Q: A phenylalanine sits in a loop of the target, just past a short strand. How does a binder engage a site like that? The target is an EF-hand domain-containing protein from Bacillota, and the design is a 74-residue minibinder.

Target sequence: MTFALETIKLQQLAAIQELQKCNQFTEKFGLTLTEEQIQRLVNERFETLQENGRIEFGEGVLKKLVYAFCSSPYLYQFDYEDTIAALQETFYYFKNESDDRLSDDELITFMKQTFDGKAQGSLEYLAETSLEELCRNARYGYKLDEGESL

Starting binder: GDKSLVYRFRVEAENDDGEKETVHFTIRFPNADKFSSSEEIKELVKESVEFLIKRKSKNKDNFKKIKIEIVYVR

A: The binder's second strand pairs with that stretch, its Thr26 and Arg28 making backbone hydrogen bonds to target Gly53, Ile55 and the phenylalanine, Phe57. All structures and binding outcomes here are computed predictions, not assay measurements.

Q: The start is our first parent sequence. What if Phe35 changes to Ser and Arg74 to Gln? Binder Phe35, in a loop, has no lasting target contact; Arg74, on the third strand, hydrogen-bonds to target Asp99's backbone and lies against Asp100 and Arg101.

A: The variant is a poorer predicted binder, so the parent sequence stays. No reliable pose emerges, and neither change can be blamed alone.

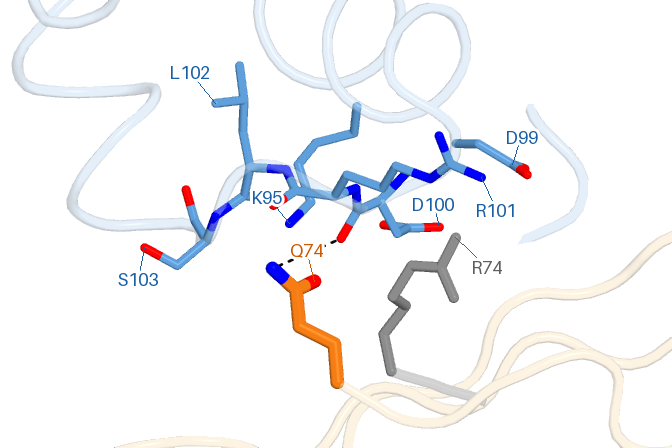
Arg74 to Gln near target Asp99, Asp100 and Arg101, with the old side chain gray, the new one orange and target residues blue. Dashes in these pictures mark polar contacts in a single prediction; some don't hold up in repeat predictions, and the text doesn't count them.

Q: And Leu52 to Met, in the binder's first helix? The leucine rests on target Ile55.

A: That is predicted to be neutral and is not kept. Methionine also meets Ile55, so either hydrophobic side chain probably serves.

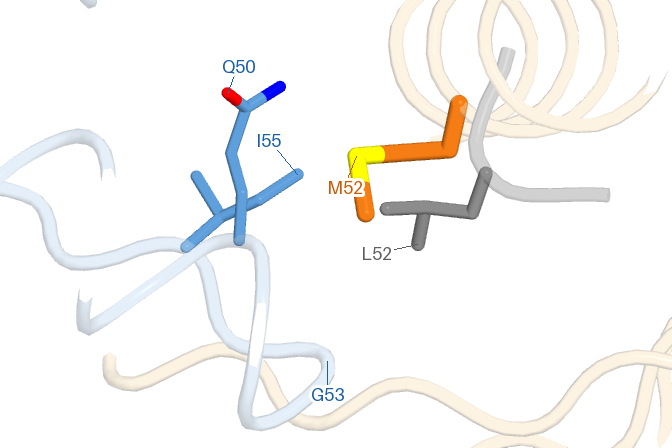
Leu52 to Met beside target Gln50, Gly53 and Ile55.

Q: What about Arg8 to Leu, on the first strand? The arginine only grazes target Asn96.

A: It underperforms in silico, with no dependable placement on the target. Losing a positive charge near target Asp99 and Asp100 may be the cause.

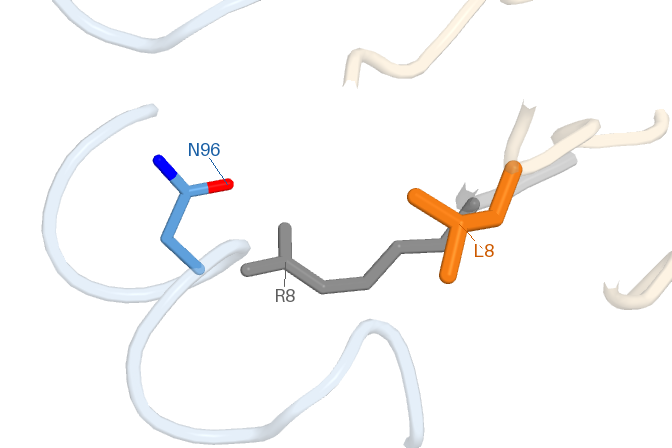
Arg8 to Leu near target Asn96.

Q: Suppose Arg74, which touches target Asp99, Asp100 and Arg101, changes to Ala on its own?

A: The modelled interface deteriorates. Alanine holds no contact, the binder shifts, and its Tyr72 loses packing with target Asp99 and a hydrogen bond to Asp100. The long arginine seems to steady this edge.

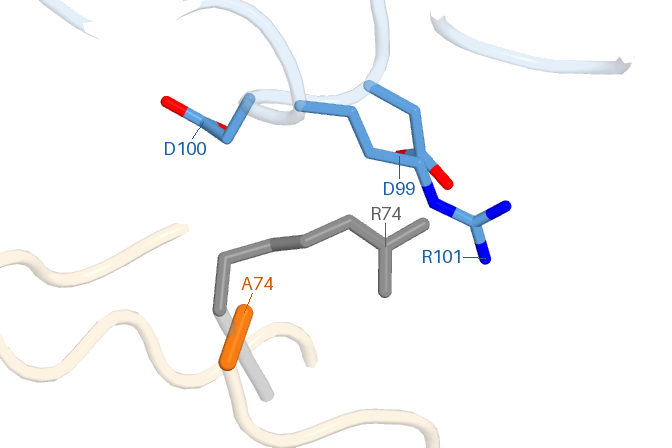
Arg74 to Ala beside target Asp99, Asp100 and Arg101.

Q: How about Arg8 to Lys with Arg55 to His? Arg8 brushes target Asn96, and Arg55, in the first helix, brushes Gln50.

A: This is a better predicted binder and becomes the parent sequence. Lys8 forms a salt bridge with target Asp99, and His55 settles against Gln50. Binder Glu47 gains hydrogen bonds to the backbone of target Phe3 and Ala4, though the second strand loses some packing. Both new side chains may fit better, but their contributions cannot be separated.

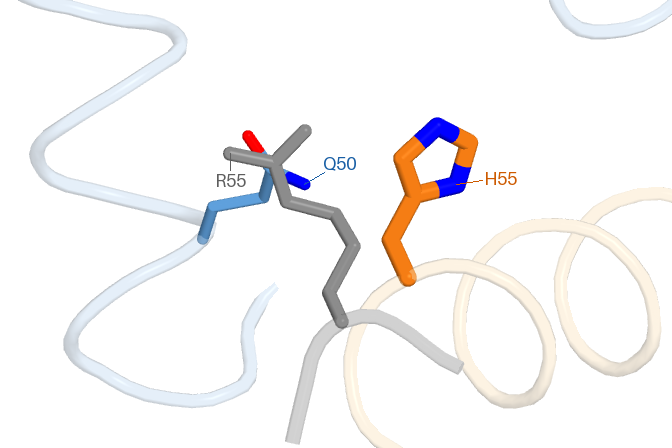
Arg55 to His beside target Gln50.

Q: What of Arg28 to Lys with Glu47 to Ile? Besides pairing strands, Arg28 forms salt bridges with target Glu56 and Asp104. Glu47, in the first helix, holds target Phe3 and Ala4.

A: The pair is predicted to be deleterious. Lys28 keeps the pairing and the Asp104 bridge but loses the Glu56 bridge, while Ile47 only skims target Met1 and Ala4. Either loss of polar bonding could be responsible.

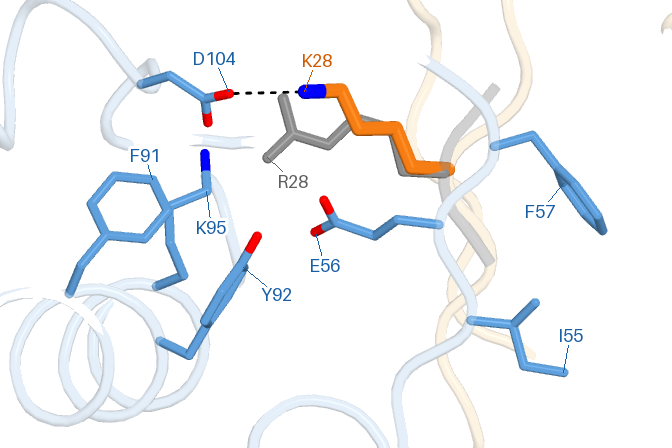
Arg28 to Lys among target Ile55, Glu56, Phe57 and Asp104.

Q: And His24 to Lys, on the second strand, where histidine hardly reaches target Gly53?

A: It outperforms in silico and is carried forward. Lys24 hardly reaches Gly53 either, but binder Lys8 now lies against target Asp99 and Asp100, close to the like-charged Arg54. Binder Pro30 lets go of target Phe57, and binder Tyr72 of Asp100. The benefit may be longer-range attraction to the target's acidic residues.

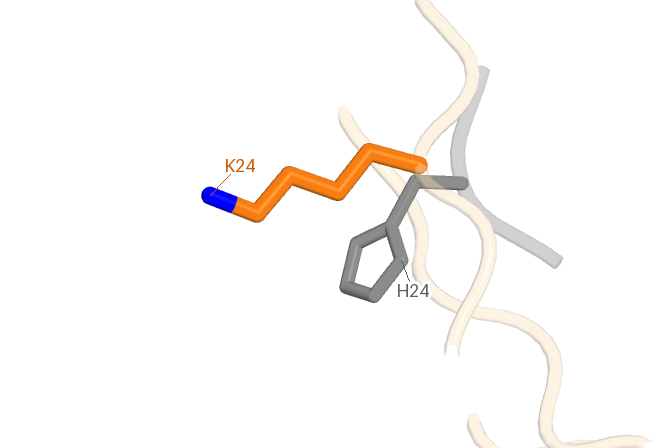
His24 to Lys, with no target residue near enough to draw.

Q: Ser48, in the first helix, sits against target Ile55. What does changing it to Asn do?

A: The modelled interface deteriorates sharply. Asn48 still meets Ile55, but the pose moves. Despite some new contacts, binder Phe35 loses target Phe57, and binder Glu43 and Glu47 lose contacts with Phe3. Asparagine may fit this spot poorly.

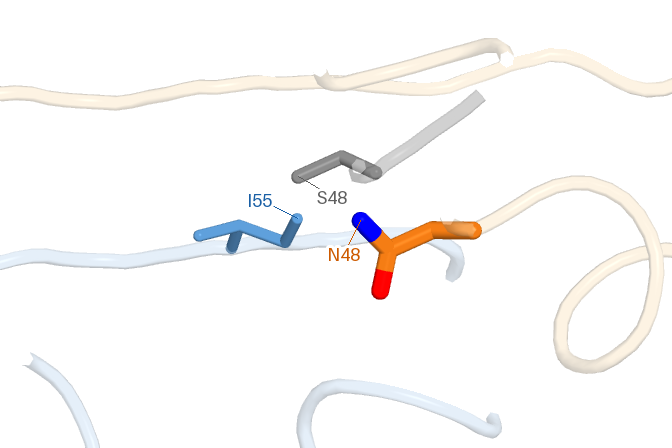
Ser48 to Asn beside target Ile55, with the old binder laid onto the new pose.

Q: What about Lys24 to Arg, given lysine's faint contact with target Gly53?

A: It performs about equally in silico, so lysine stays. Arginine's contact is just as faint, and their shared charge may be what counts.

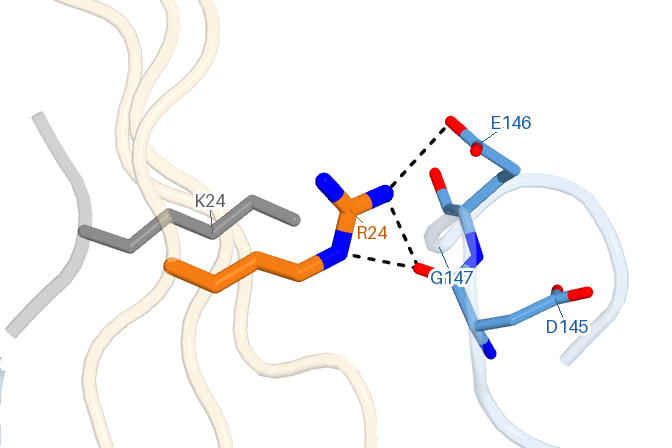
Lys24 to Arg with target Asp145, Glu146 and Gly147.

Q: And Glu43 to Gln? This first-helix glutamate leans on target Phe3.

A: The change is predicted to be neutral and is left out. Glutamine leans on Phe3 too, suggesting that this contact needs no charge.

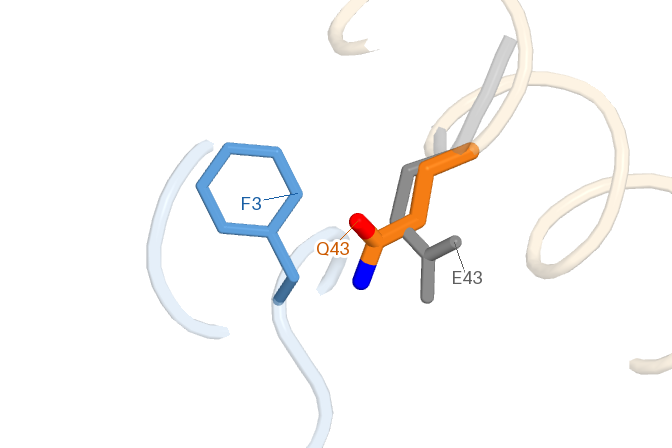
Glu43 to Gln beside target Phe3, with the old binder overlaid on the new pose.

Q: Ser38, in the same helix, has no stable target contact. What if it becomes Asp?

A: The result is a poorer predicted binder. Asp38 has none either, so contacts do not explain it; extra negative charge is one possibility.

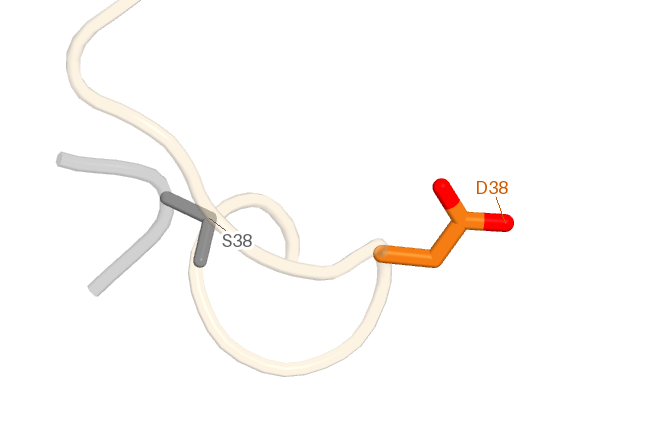
Ser38 to Asp, with the old binder overlaid on the new pose and no target residue in drawing range.

Q: How does Lys24 to Glu fare, at that glancing contact with target Gly53?

A: It underperforms in silico. Glu24 still grazes Gly53, but the binder shifts, and its Lys8 loses packing against target Asp99 and Asp100 as its Pro30 and Tyr72 regain contacts. That fits a preference for positive charge at position 24.

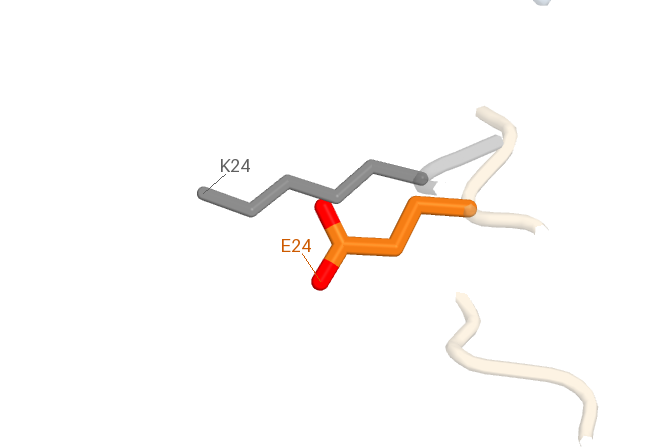
Lys24 to Glu, with no target residue close enough to show.

Q: What about Phe51 to His, in the first helix? The phenylalanine currently touches target Phe46, Gln50 and Ile55.

A: The modelled interface improves, and His51 joins the parent sequence. It nestles against target Leu5, Phe46 and Ile55 and hydrogen-bonds to Gln50, while binder Leu52 and His55 gain packing. A ring with polar nitrogens probably suits this border between hydrophobic and polar surface.

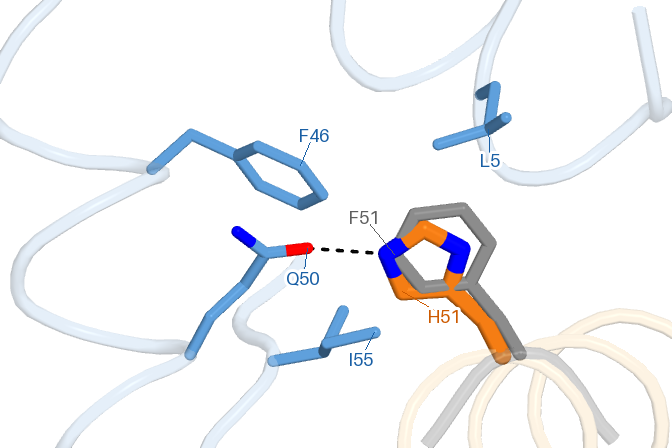
Phe51 to His among target Leu5, Phe46, Gln50 and Ile55.

Q: And Lys24 to Phe? The lysine still only skims target Gly53.

A: That gives a far poorer predicted binder. Phe24 also just skims Gly53, the pose moves, and binder Lys8 again loses its packing with the target aspartates, despite gains elsewhere. The ring presumably gives up useful charge without finding a hydrophobic partner.

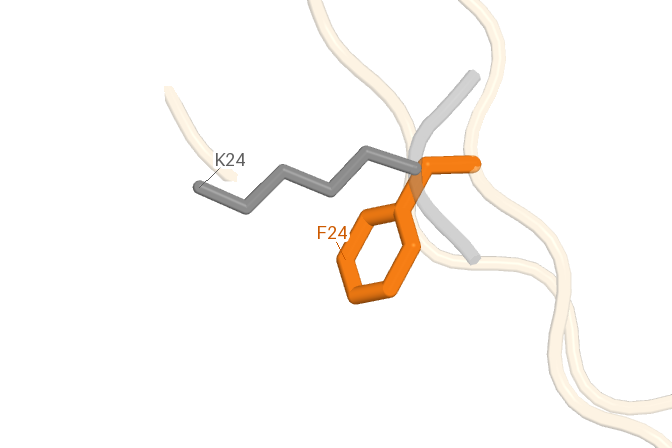
Lys24 to Phe, with no target residue near enough to draw.

Q: What if Glu40 changes to Ile and Asp61 to Gly? Glu40, in the first helix, touches target Phe3; Asp61, in a loop, has no persistent contact.

A: Together they are predicted to be deleterious. Ile40 keeps Phe3, Gly61 stays uninvolved, and binder Glu47 and His51 reach target Met1. However, binder His55 loses a hydrogen bond to target Glu51, which may matter. Neither change is isolated.

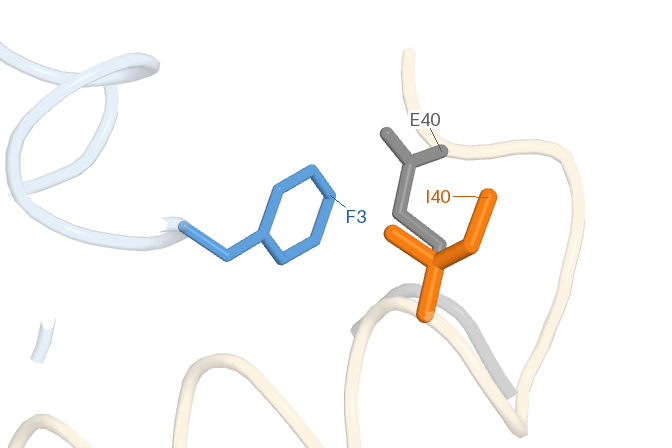
Glu40 to Ile beside target Phe3.

Q: How about Ser48 to Ala, where serine rests against target Ile55?

A: It underperforms badly in silico. Ala48 touches both Ile55 and Phe57 of the target, yet binder His55 loses its bond to Glu51. Since asparagine also fares badly, serine's small size and hydroxyl may both matter, though its contacts do not show why.

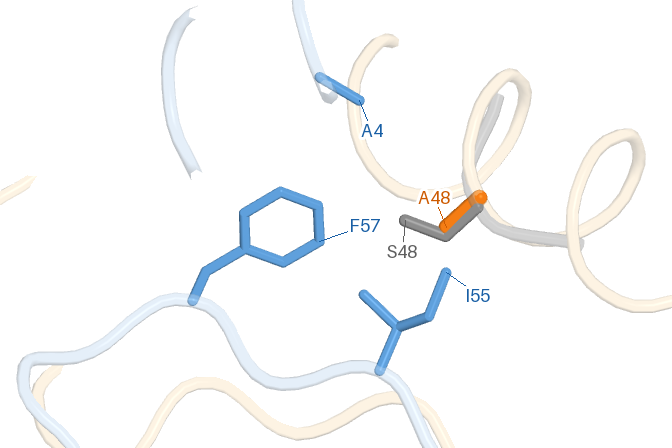
Ser48 to Ala near target Ala4, Ile55 and Phe57.

Q: And Glu47 to Trp with Leu52 to Ser? Glu47 bonds to the backbone of target Phe3 and Ala4, and Leu52 covers target Gly53, Arg54 and Ile55.

A: The modelled interface deteriorates. Trp47 lies across target Ala4, Leu5, Ile8 and Phe57 without those bonds, Ser52 scarcely reaches Ile55, and binder His55 loses its Glu51 bond. The new packing apparently cannot repay the combined losses.

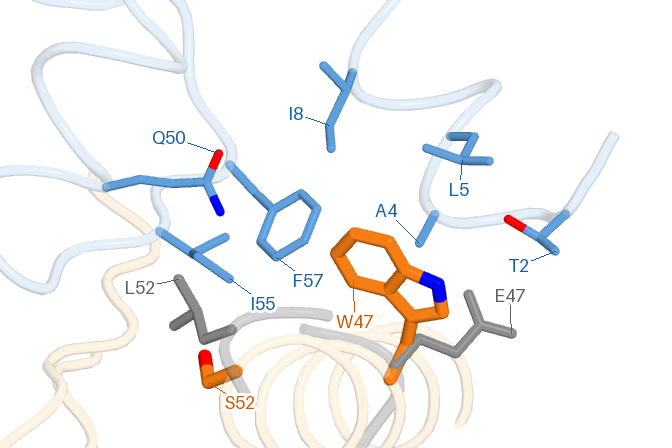
Glu47 to Trp and Leu52 to Ser near target Ala4, Leu5, Ile8, Ile55 and Phe57.

Q: Binder Phe29, on the second strand, meets target Phe57. What happens with Phe29 to Ile?

A: It is predicted to be strongly deleterious. Ile29 still touches Phe57 and binder Pro30 gains that contact, but binder Ile27 and Phe35 lose it. The aromatic ring probably organizes the hydrophobic cluster around Phe57.

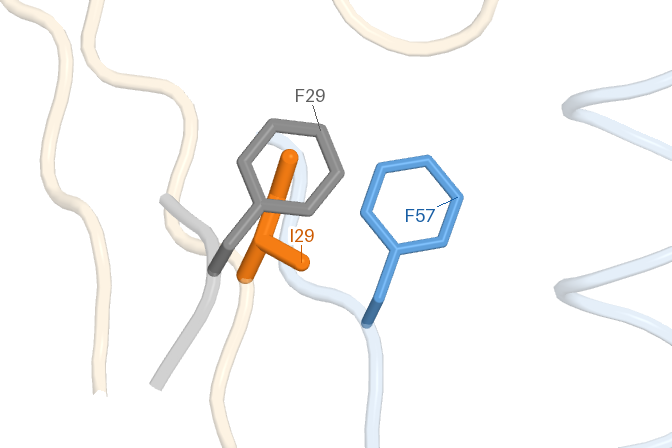
Phe29 to Ile beside target Phe57.

Q: What about Glu12 to Tyr with Thr22 to Ile, on the first and second strands? Neither has a regular target contact.

A: Predicted binding is about unchanged, and the pair is not adopted. Binder Leu52 picks up target Gln50, but both new residues remain off the interface, which likely explains the result.

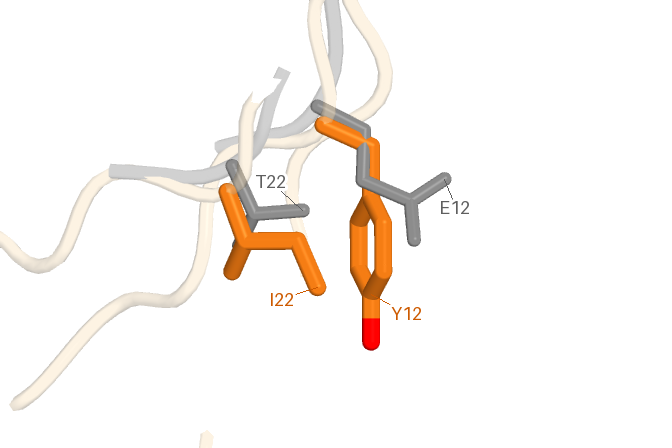
Glu12 to Tyr and Thr22 to Ile, with no target residue in drawing range.

Q: Which design comes out best overall?

A: The one carrying Arg8 to Lys, His24 to Lys, Phe51 to His and Arg55 to His. It is a far better predicted binder than the start, with a confidently modelled interface.

Its sequence: GDKSLVYKFRVEAENDDGEKETVKFTIRFPNADKFSSSEEIKELVKESVEHLIKHKSKNKDNFKKIKIEIVYVR

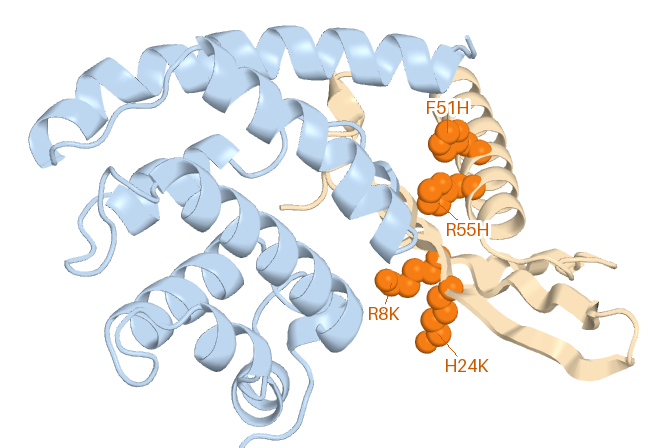
The whole final complex, with the target pale blue, the binder pale orange and side chains that differ from the start as orange spheres.

Q: So what does this target want from a binder?

A: The predictions favor a strand that pairs with target Gly53, Ile55 and Phe57 through binder Thr26 and Arg28, with the arginine bridging to target Glu56 and Asp104. Around Phe57 they favor a hydrophobic cluster of binder Ile27, Phe35, Leu44 and an aromatic Phe29.

Along the binder's helix, they favor Glu47 bonding to the target's N-terminal backbone, serine at 48, a polar ring at 51 and a hydrophobic residue at 52, with His55 reaching target Gln50 and Glu51. Positive side chains appear to suit binder position 8, facing target Asp99 and Asp100, and position 24, despite its minimal contact.

They argue against Asn or Ala at binder position 48, Ile at 29, Leu at 8, Ala at 74, Phe at 24, and acidic residues at 24 or 38. Extra packing alone is a poor guide, especially when it comes with lost hydrogen bonds.